The target is RNA polymerase subunit sigma-24 from Eubacteriales, possibly just one domain of it.

Target sequence: MNDLPNAEEIYLRYITEYDDRDLEALLYAYRDGLYLFLLSYVKNEEDAEELMVDTFAKLAVDKPDFEKRRNGSFKSWLYAIARNNALMHIRRHKMDPVPLYEEMVSDADTPVSALLEDEQNKILYKALSRLKADYRRPLILLYIEGLTHEEIARAMGLRLRQVYNLTDRGKKALKKILEGMGIDDAVY

Starting binder sequence: MTVKELYLQHYKNQLEYLLADYGEKKAEAERTGDPKVAEEVETLAKDIARTREAIKKLEEEIAKEQ

Modelled complex:
């Protein structure tokens, strides 16, 4: 999944000029990445799709202002909104959040694998799905969505030191899962 | 369906869910007298009002494009 290189400029133009094609371009560029991330919060694919749509629907209605100095990168800001929507959805609908220690055992291989083009990324996502949520979510952002540690900190409302600690411990846990799957390569 | 119509349908679906949850919570509050449940009813009422406002805004924008 790739960033839209001028996403910030497109959004700022959208909230100034109200051209729906600008927000539609952002939706198309980010929908798959947001969907995969939101699946780490909810187990129902329909709910993840609805939360992705909700994220853009709120941009369309509220047209919140964006400033890079205050909000960080557009991508990290967008993911923070999506995360907040997921947390509100969980509270409102009385869903159990994905437990910190529950291994995410799902046939995500079928629908999620279609969104990932690289065979290594498909294997990686499958392994990430076996991590507890505290490791899974930041590592999805790091390895699948391509956020920096600073962007992850903003997207998840964490201190930068916490993100480094979670990703370091998460990488160790991920290595053990990959070894159990018969994958010994230290490329990850 | 346009992407703005997708957003509108999203909010209409959300409104149906909120109205159902509101009805259930209001009945529970009346049955139990629990102030915690009454607080949830007020929160749901505010969410319903916000959702109706979003629907109105989107309907107005769609109508202007006609």
């Amino acid at each position: 999944m790739n960033d839209l290189p001028n996403a910030e400029e497109i959004y700022l133009r959208y909230i100034t000029e109200y051209d729906d094609r600008d927000l539609e371009a952002l939706l198309y560029a980010y929908r798959d990445g947001l969907y995969l991330f939101l699946l780490s919060y909810v187990k129902n694919e329909e709910d993840a799709e609805e939360l992705m749509v909700d994220t853009f629907a709120k941009l369309a209605v509220d047209k919140p202002d964006f400033e890079k100095r205050r909000n960080g990168s557009f991508k990290s800001w967008l993911y923070a909104i999506a995360r907040n929507n997921a947390l509100m959805h969980i509270r409102r609908h009385k869903m159990d959040p994905v437990p910190l220690y529950e291994e995410m055992v799902s046939d995500a291989d079928t629908p999620v694998s279609a969104l990932l083009e690289d065979e290594q990324n498909k294997i990686l996502y499958k392994a990430l799905s076996r991590l507890k949520a505290d490791y899974r979510r930041p590592l999805i952002l790091l390895y699948i969505e391509g956020l920096t540690h600073e962007e992850i900190a903003r997207a998840m409302g964490l201190r930068l030191r916490q993100v480094y600690n979670l990703t370091d411990r998460g990488k160790k846990a991920l290595k053990k899962i990959l070894e159990g799957m018969g994958i010994d390569d230290a490329v990850y | 369906m346009t992407v703005k119509e997708l957003y509108l349908q999203h909010y209409k679906n959300q409104l149906e869910y909120l109205l159902a949850d509101y009805g259930e919570k209001k009945a529970e509050a009346e049955r139990t007298g629990d102030p915690k449940v009454a607080e949830e009813v007020e929160t749901l009422a505010k969410d319903i009002a916000r959702t109706r406002e979003a629907i109105k805004k989107l309907e107005e924008e769609i109508a202007k494009e006609q």

Every structure and binding effect described here is a computed prediction, and nothing has been measured.

What happens when the binder takes V3A, K4E, Y7H and L18R? Val3 rests against target Glu24 and Leu27, Lys4 forms a salt bridge with target Asp20, Tyr7 lies among target Leu23, Phe56, Ala57 and Ala60, and Leu18 grazes target Arg92.

Result: Predicted binding is much weaker, and the variant cannot be placed reliably. Lost hydrophobic surface and an acid beside target Asp20 may both contribute.

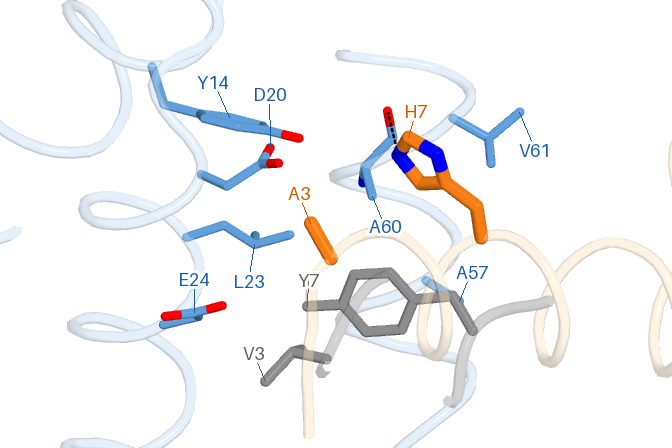
Y7H and V3A near target Asp20, Leu23, Glu24 and Ala57, with old side chains gray, new ones orange and target residues blue. In every panel, a dashed line is a polar contact in that particular model; the text goes by what most predictions agree on, which may be fewer bonds.

How does the binder fare with Q14L, Y17F, L18M and E61D? Gln14 brushes target Asp54 and Arg92, Tyr17 hydrogen-bonds to target His93, Leu18 grazes target Arg92, and Glu61 pairs with target Lys63.

Result: No dependable pose emerges, and predicted binding is far weaker. Removing polar groups and shortening an acid could each cost an interaction.

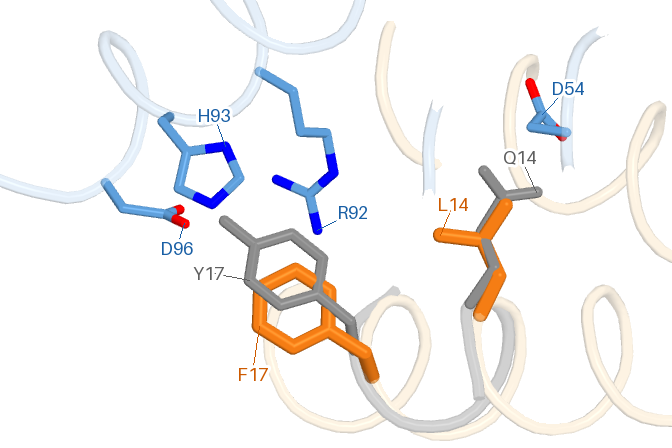
Y17F and Q14L with target Asp54, Arg92, His93 and Asp96.

What about Y7L, Y11F, T43N and K46E? Binder Tyr7 occupies the hydrophobic patch around target Phe56, Tyr11 leans on target Ala57 and Val61, and Thr43 and Lys46 have no regular partner.

Result: Predicted binding is weaker, with an uncertain pose. Leucine may cover the patch less well than a ring, though its effect is not isolated.

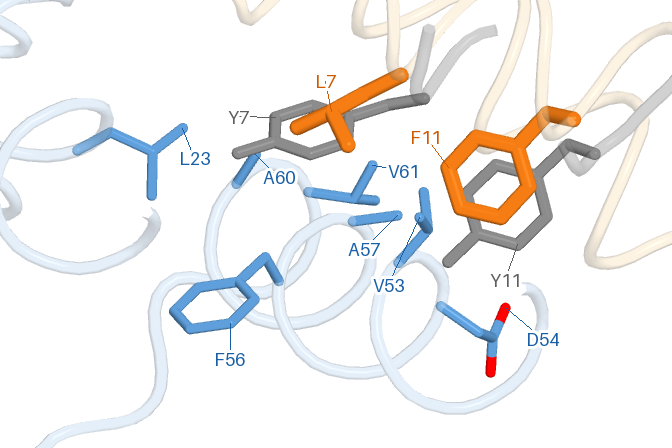
Y7L and Y11F with target Leu23, Phe56, Ala57 and Val61.

What does Q14M do alone, given that binder Gln14 only skims target Asp54 and Arg92?

Result: It makes predicted binding weaker. Methionine keeps only a faint contact with target Asp54, and an amide probably suits this charged neighborhood better.

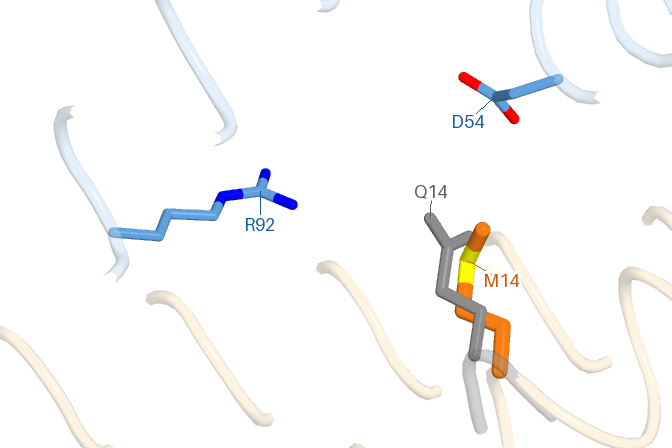
Q14M with target Asp54 and Arg92.

What follows from K4R and L18R? Binder Lys4 pairs with target Asp20, and Leu18 sits at the edge of target Arg92.

Result: Predicted binding is weaker, and the placement is unreliable. K4R preserves charge, whereas L18R might bring repulsion from target Arg92, but either could be responsible.

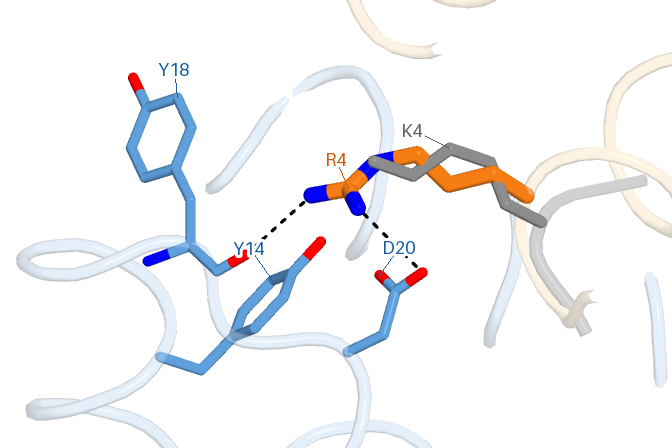
K4R with target Tyr14, Tyr18 and Asp20.

Next come Y17H and D47P. What happens where binder Tyr17 hydrogen-bonds to target His93 and Asp47 pairs with target Arg92?

Result: Much weaker binding is predicted, without a trustworthy pose. Proline removes the charge and may disrupt the second helix, while histidine has less reach than tyrosine.

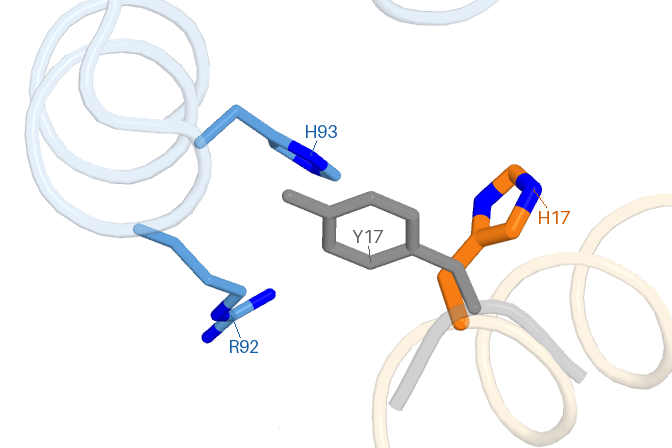
Y17H with target Arg92 and His93, the variant overlaid on the parent's pose.

What is the effect of E40F, when binder Glu40 in the second helix has no lasting target contact?

Result: Predicted binding is stronger, and this variant becomes the parent sequence. Phe40 settles against target Arg92. An aromatic ring can lie along an arginine side chain, which probably adds useful contact surface.

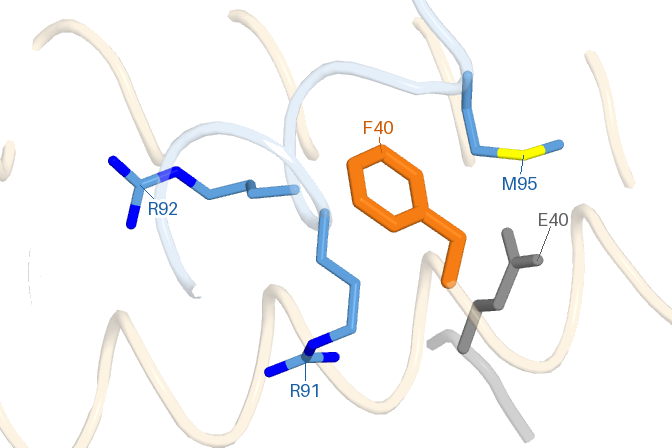
E40F with target Arg91, Arg92 and Met95.

How do Y7F and D47E compare with this parent? Binder Tyr7 sits in the patch around target Phe56, and Asp47 forms a salt bridge with target Arg92.

Result: The pair gives stronger predicted binding and is carried forward. Phe7 keeps the tyrosine's contacts and adds target Val53, while binder Val3 and Lys4 close against target Asp20. Glu47 only brushes target Arg92. The nonpolar patch may prefer a ring without a hydroxyl, though the substitutions are not tested separately.

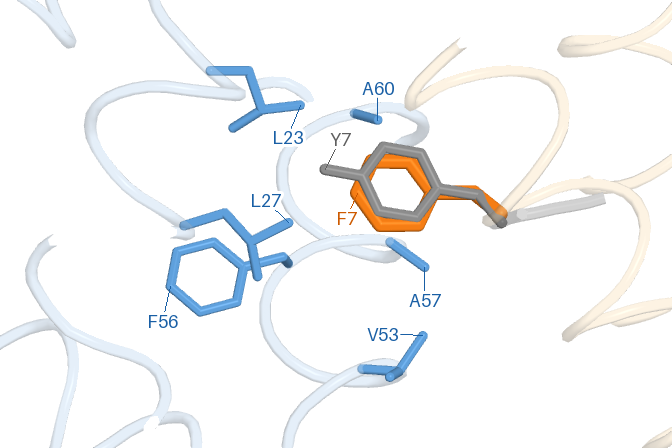
Y7F with target Leu23, Leu27, Val53, Phe56, Ala57 and Ala60.

What comes of K25Q, V37L, E47D and L58K? Binder Lys25 and Val37 graze target Met95, Glu47 brushes target Arg92, and Leu58 rests on target Val61.

Result: Predicted binding is far weaker, and the pose is unresolved. One plausible cause is a charged lysine replacing the hydrophobic partner of target Val61.

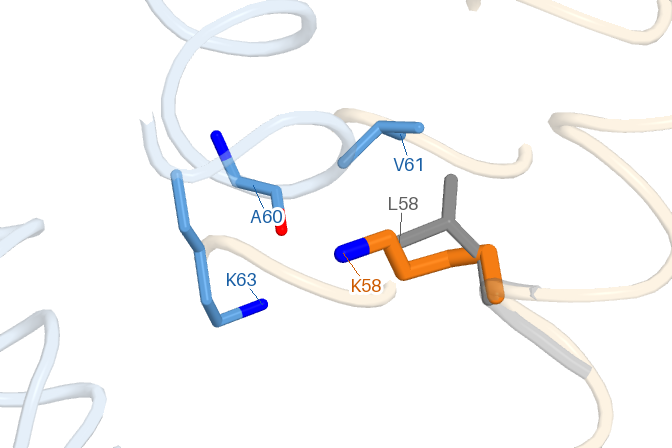
L58K with target Ala60, Val61 and Lys63, the variant overlaid on the parent's pose.

And D21H, K36E, E47K and E65Q? Binder Asp21 has no regular partner, Lys36 skims target Met95, Glu47 brushes target Arg92, and Glu65 lies near the like-charged target Asp20.

Result: This set leaves predicted binding much weaker. Lys47 lands near target Lys58 and Arg92, where repulsion is likely. The other new residues make only glancing contacts, and a new one between binder Glu61 and target Tyr18 does not compensate.

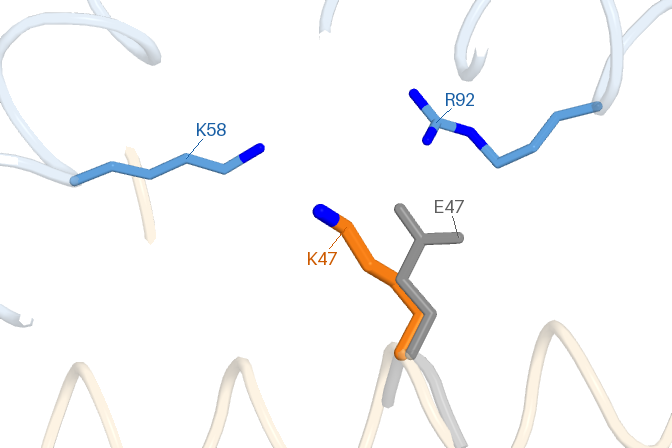
E47K with target Lys58 and Arg92.

What do D21L and E24H bring, when neither first-helix residue consistently touches the target?

Result: Predicted binding is stronger, so both join the parent sequence. Leu21 lies against target Asp96, while His24 has no steady partner. Binder Tyr17 now hydrogen-bonds to target Asp96, and Lys25 to the backbone of target Met95. Removing acids near target Asp96 may let this loop come closer.

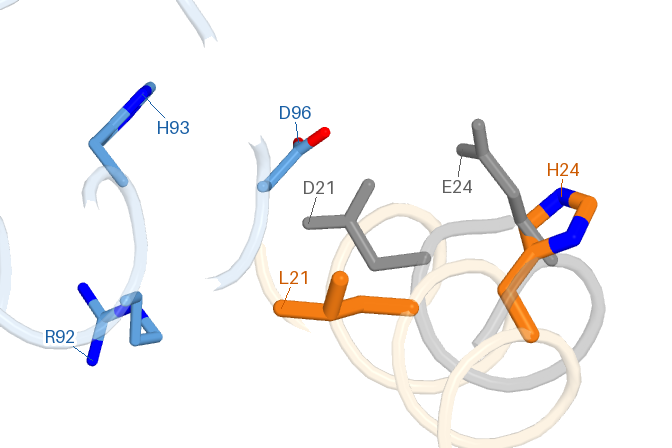
D21L and E24H with target Arg92, His93 and Asp96.

How does the new parent respond to F7L, Y17T, E47Q and K57R? Binder Phe7 fills the hydrophobic patch, Tyr17 bonds to target Asp96, Glu47 now pairs with target Arg92, and Lys57 grazes target Val61.

Result: The variant has much weaker predicted binding and no convincing placement. It gives up ring packing, tyrosine's reach and a charge pair together, so the loss may be shared.

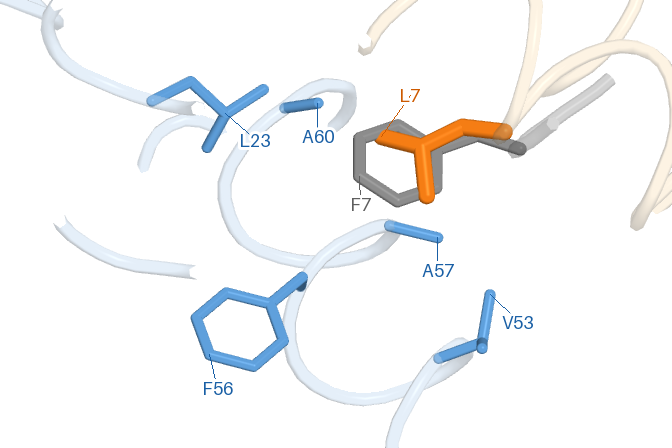
F7L with target Leu23, Val53, Phe56, Ala57 and Ala60.

What does A38K do at a binder position with no steady target contact?

Result: Predicted binding is about the same, and the parent stays. Lys38 finds no partner either, which likely explains the indifference.

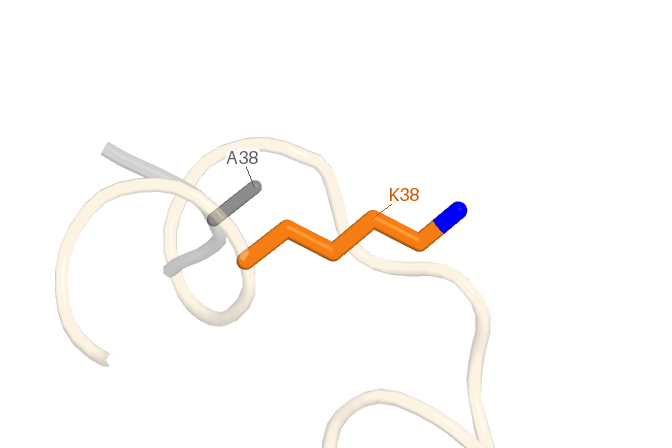
A38K, with no target residue near enough to draw.

What about R50N, A54V, K57E and E65P in the second helix? Binder Arg50 has no regular partner, Ala54 rests on target Val61, Lys57 grazes it, and Glu65 is near target Asp20.

Result: Far weaker binding is predicted. Val54 and Glu57 keep similar contacts, Asn50 and Pro65 have no steady ones, and binder Tyr11 loses a hydrogen bond to the backbone of target Lys58. These modest changes do not readily explain so large a drop.

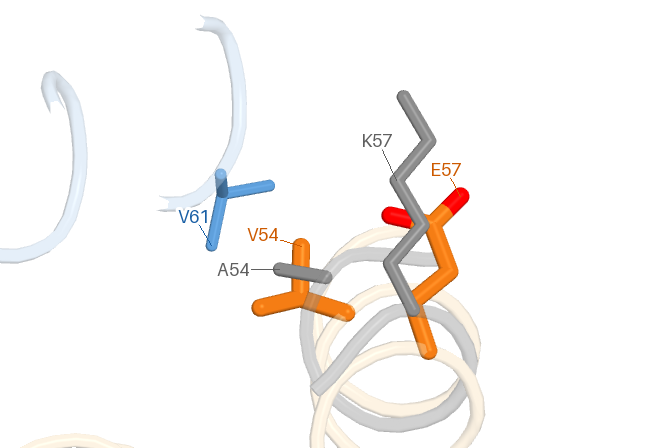
A54V and K57E with target Val61.

Where do K4Y, H10Y, Y11W and E47Q lead? Binder Lys4 and Glu47 pair with target Asp20 and Arg92, respectively. His10 touches target Val53 and hydrogen-bonds to Asp54, while Tyr11 meets target Ala57, Val61 and the Lys58 backbone.

Result: Predicted binding is much weaker, and the binder moves. The new aromatics gather around target Leu124, Tyr143 and Ile144, with Gln47 against target Ala29. Lost polar pairings and added bulk probably spoil the original fit.

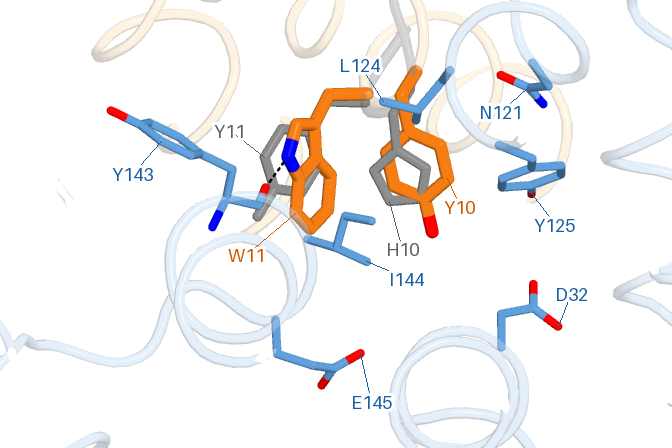
H10Y and Y11W with target Leu124, Tyr143 and Ile144, the parent overlaid on the variant's pose.

What is the effect of E16T, where binder Glu16 has no lasting contact with the target?

Result: Predicted binding is essentially unchanged, so the substitution is not kept. Thr16 also stays clear, suggesting that this position contributes little to the interface.

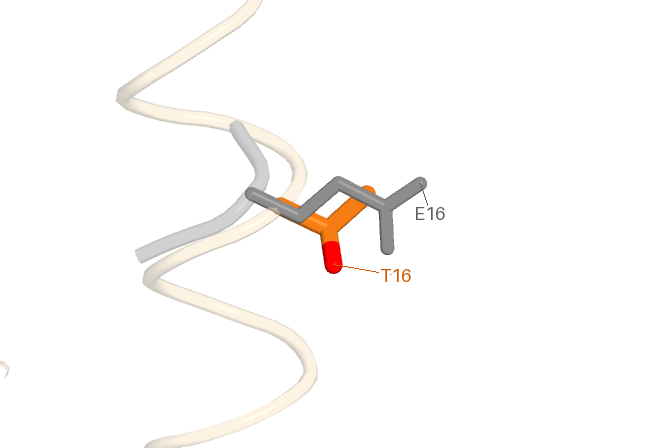
E16T, with no target residue within drawing range.

How do F7L and A54K fare together? Binder Phe7 spans the patch from target Leu23 to Ala60, and Ala54 touches target Val61.

Result: The pose shifts, and predicted binding is weaker. Leu7 retains target Val53, Phe56 and Ala57 but loses Leu23 and Ala60. Lys54 forms salt bridges with target Glu50 and Asp54, which apparently cannot make up for the lost hydrophobic packing.

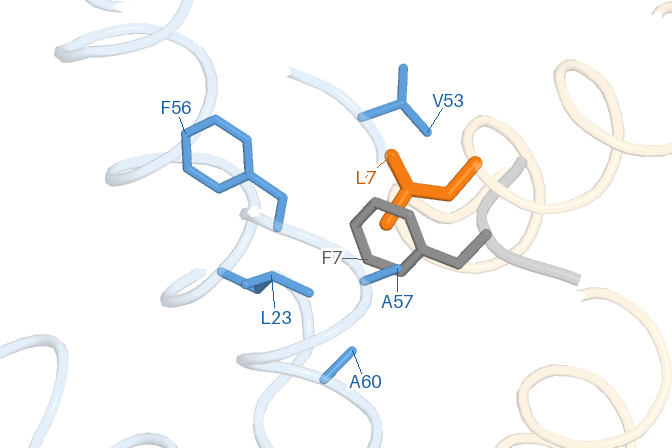
F7L with target Leu23, Val53, Phe56, Ala57 and Ala60.

What happens with V3L, Y11F, K12R and K56A? Binder Val3 touches target Glu24, and Tyr11 lies on target Ala57 and Val61 while bonding to the Lys58 backbone. Lys12 and Lys56 have no regular partners.

Result: Stronger binding is predicted, and all four are kept. Leu3 reaches target Leu23 as well, Phe11 trades the hydrogen bond for packing against target Lys58, and binder Gln14 gains a hydrogen bond to target Asp54. Arg12 and Ala56 stay clear. Fuller nonpolar contact is a plausible reason, though no substitution can take sole credit.

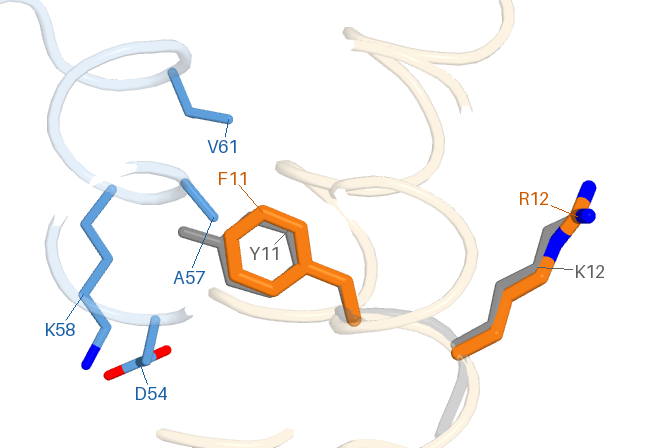
Y11F and K12R with target Asp54, Ala57, Lys58 and Val61.

This variant is the best overall, with a confidently modelled interface and far stronger predicted binding than the start. It carries V3L, Y7F, Y11F, K12R, D21L, E24H, E40F, D47E and K56A.

Final binder sequence: MTLKELFLQHFRNQLEYLLALYGHKKAEAERTGDPKVAEFVETLAKEIARTREAIAKLEEEIAKEQ

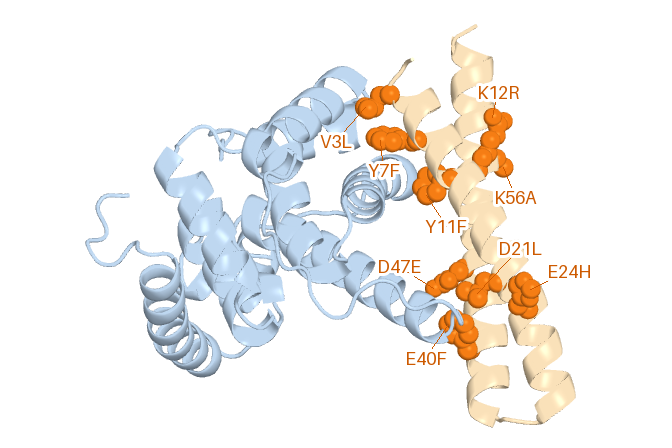
The final complex, with the target pale blue, the binder pale orange and side chains that differ from the start as orange spheres.

The predictions favor a hydrophobic center on the binder. Phe7 covers target Leu23, Leu27, Val53, Phe56, Ala57 and Ala60, flanked by binder Leu3 and Phe11, while binder Ala54 and Leu58 meet target Val61. Around this center they favor matched polar partners: binder Lys4 for target Asp20, His10 and Gln14 for target Asp54, and an acid at position 47 for target Arg92.

Farther along, they favor an aromatic ring at binder position 40 against target Arg92 and Met95, the only gain traced to a single substitution. Binder Tyr17, Leu21 and Lys25 complete the contact with target Met95 and Asp96.

The predictions argue against methionine at binder position 14. Less certainly, since these changes came in groups, they discourage leucine or histidine at position 7, positive charge facing target Arg92, lysine in place of the nonpolar partners of target Val61, bulkier rings at positions 10 and 11, and proline in the second helix.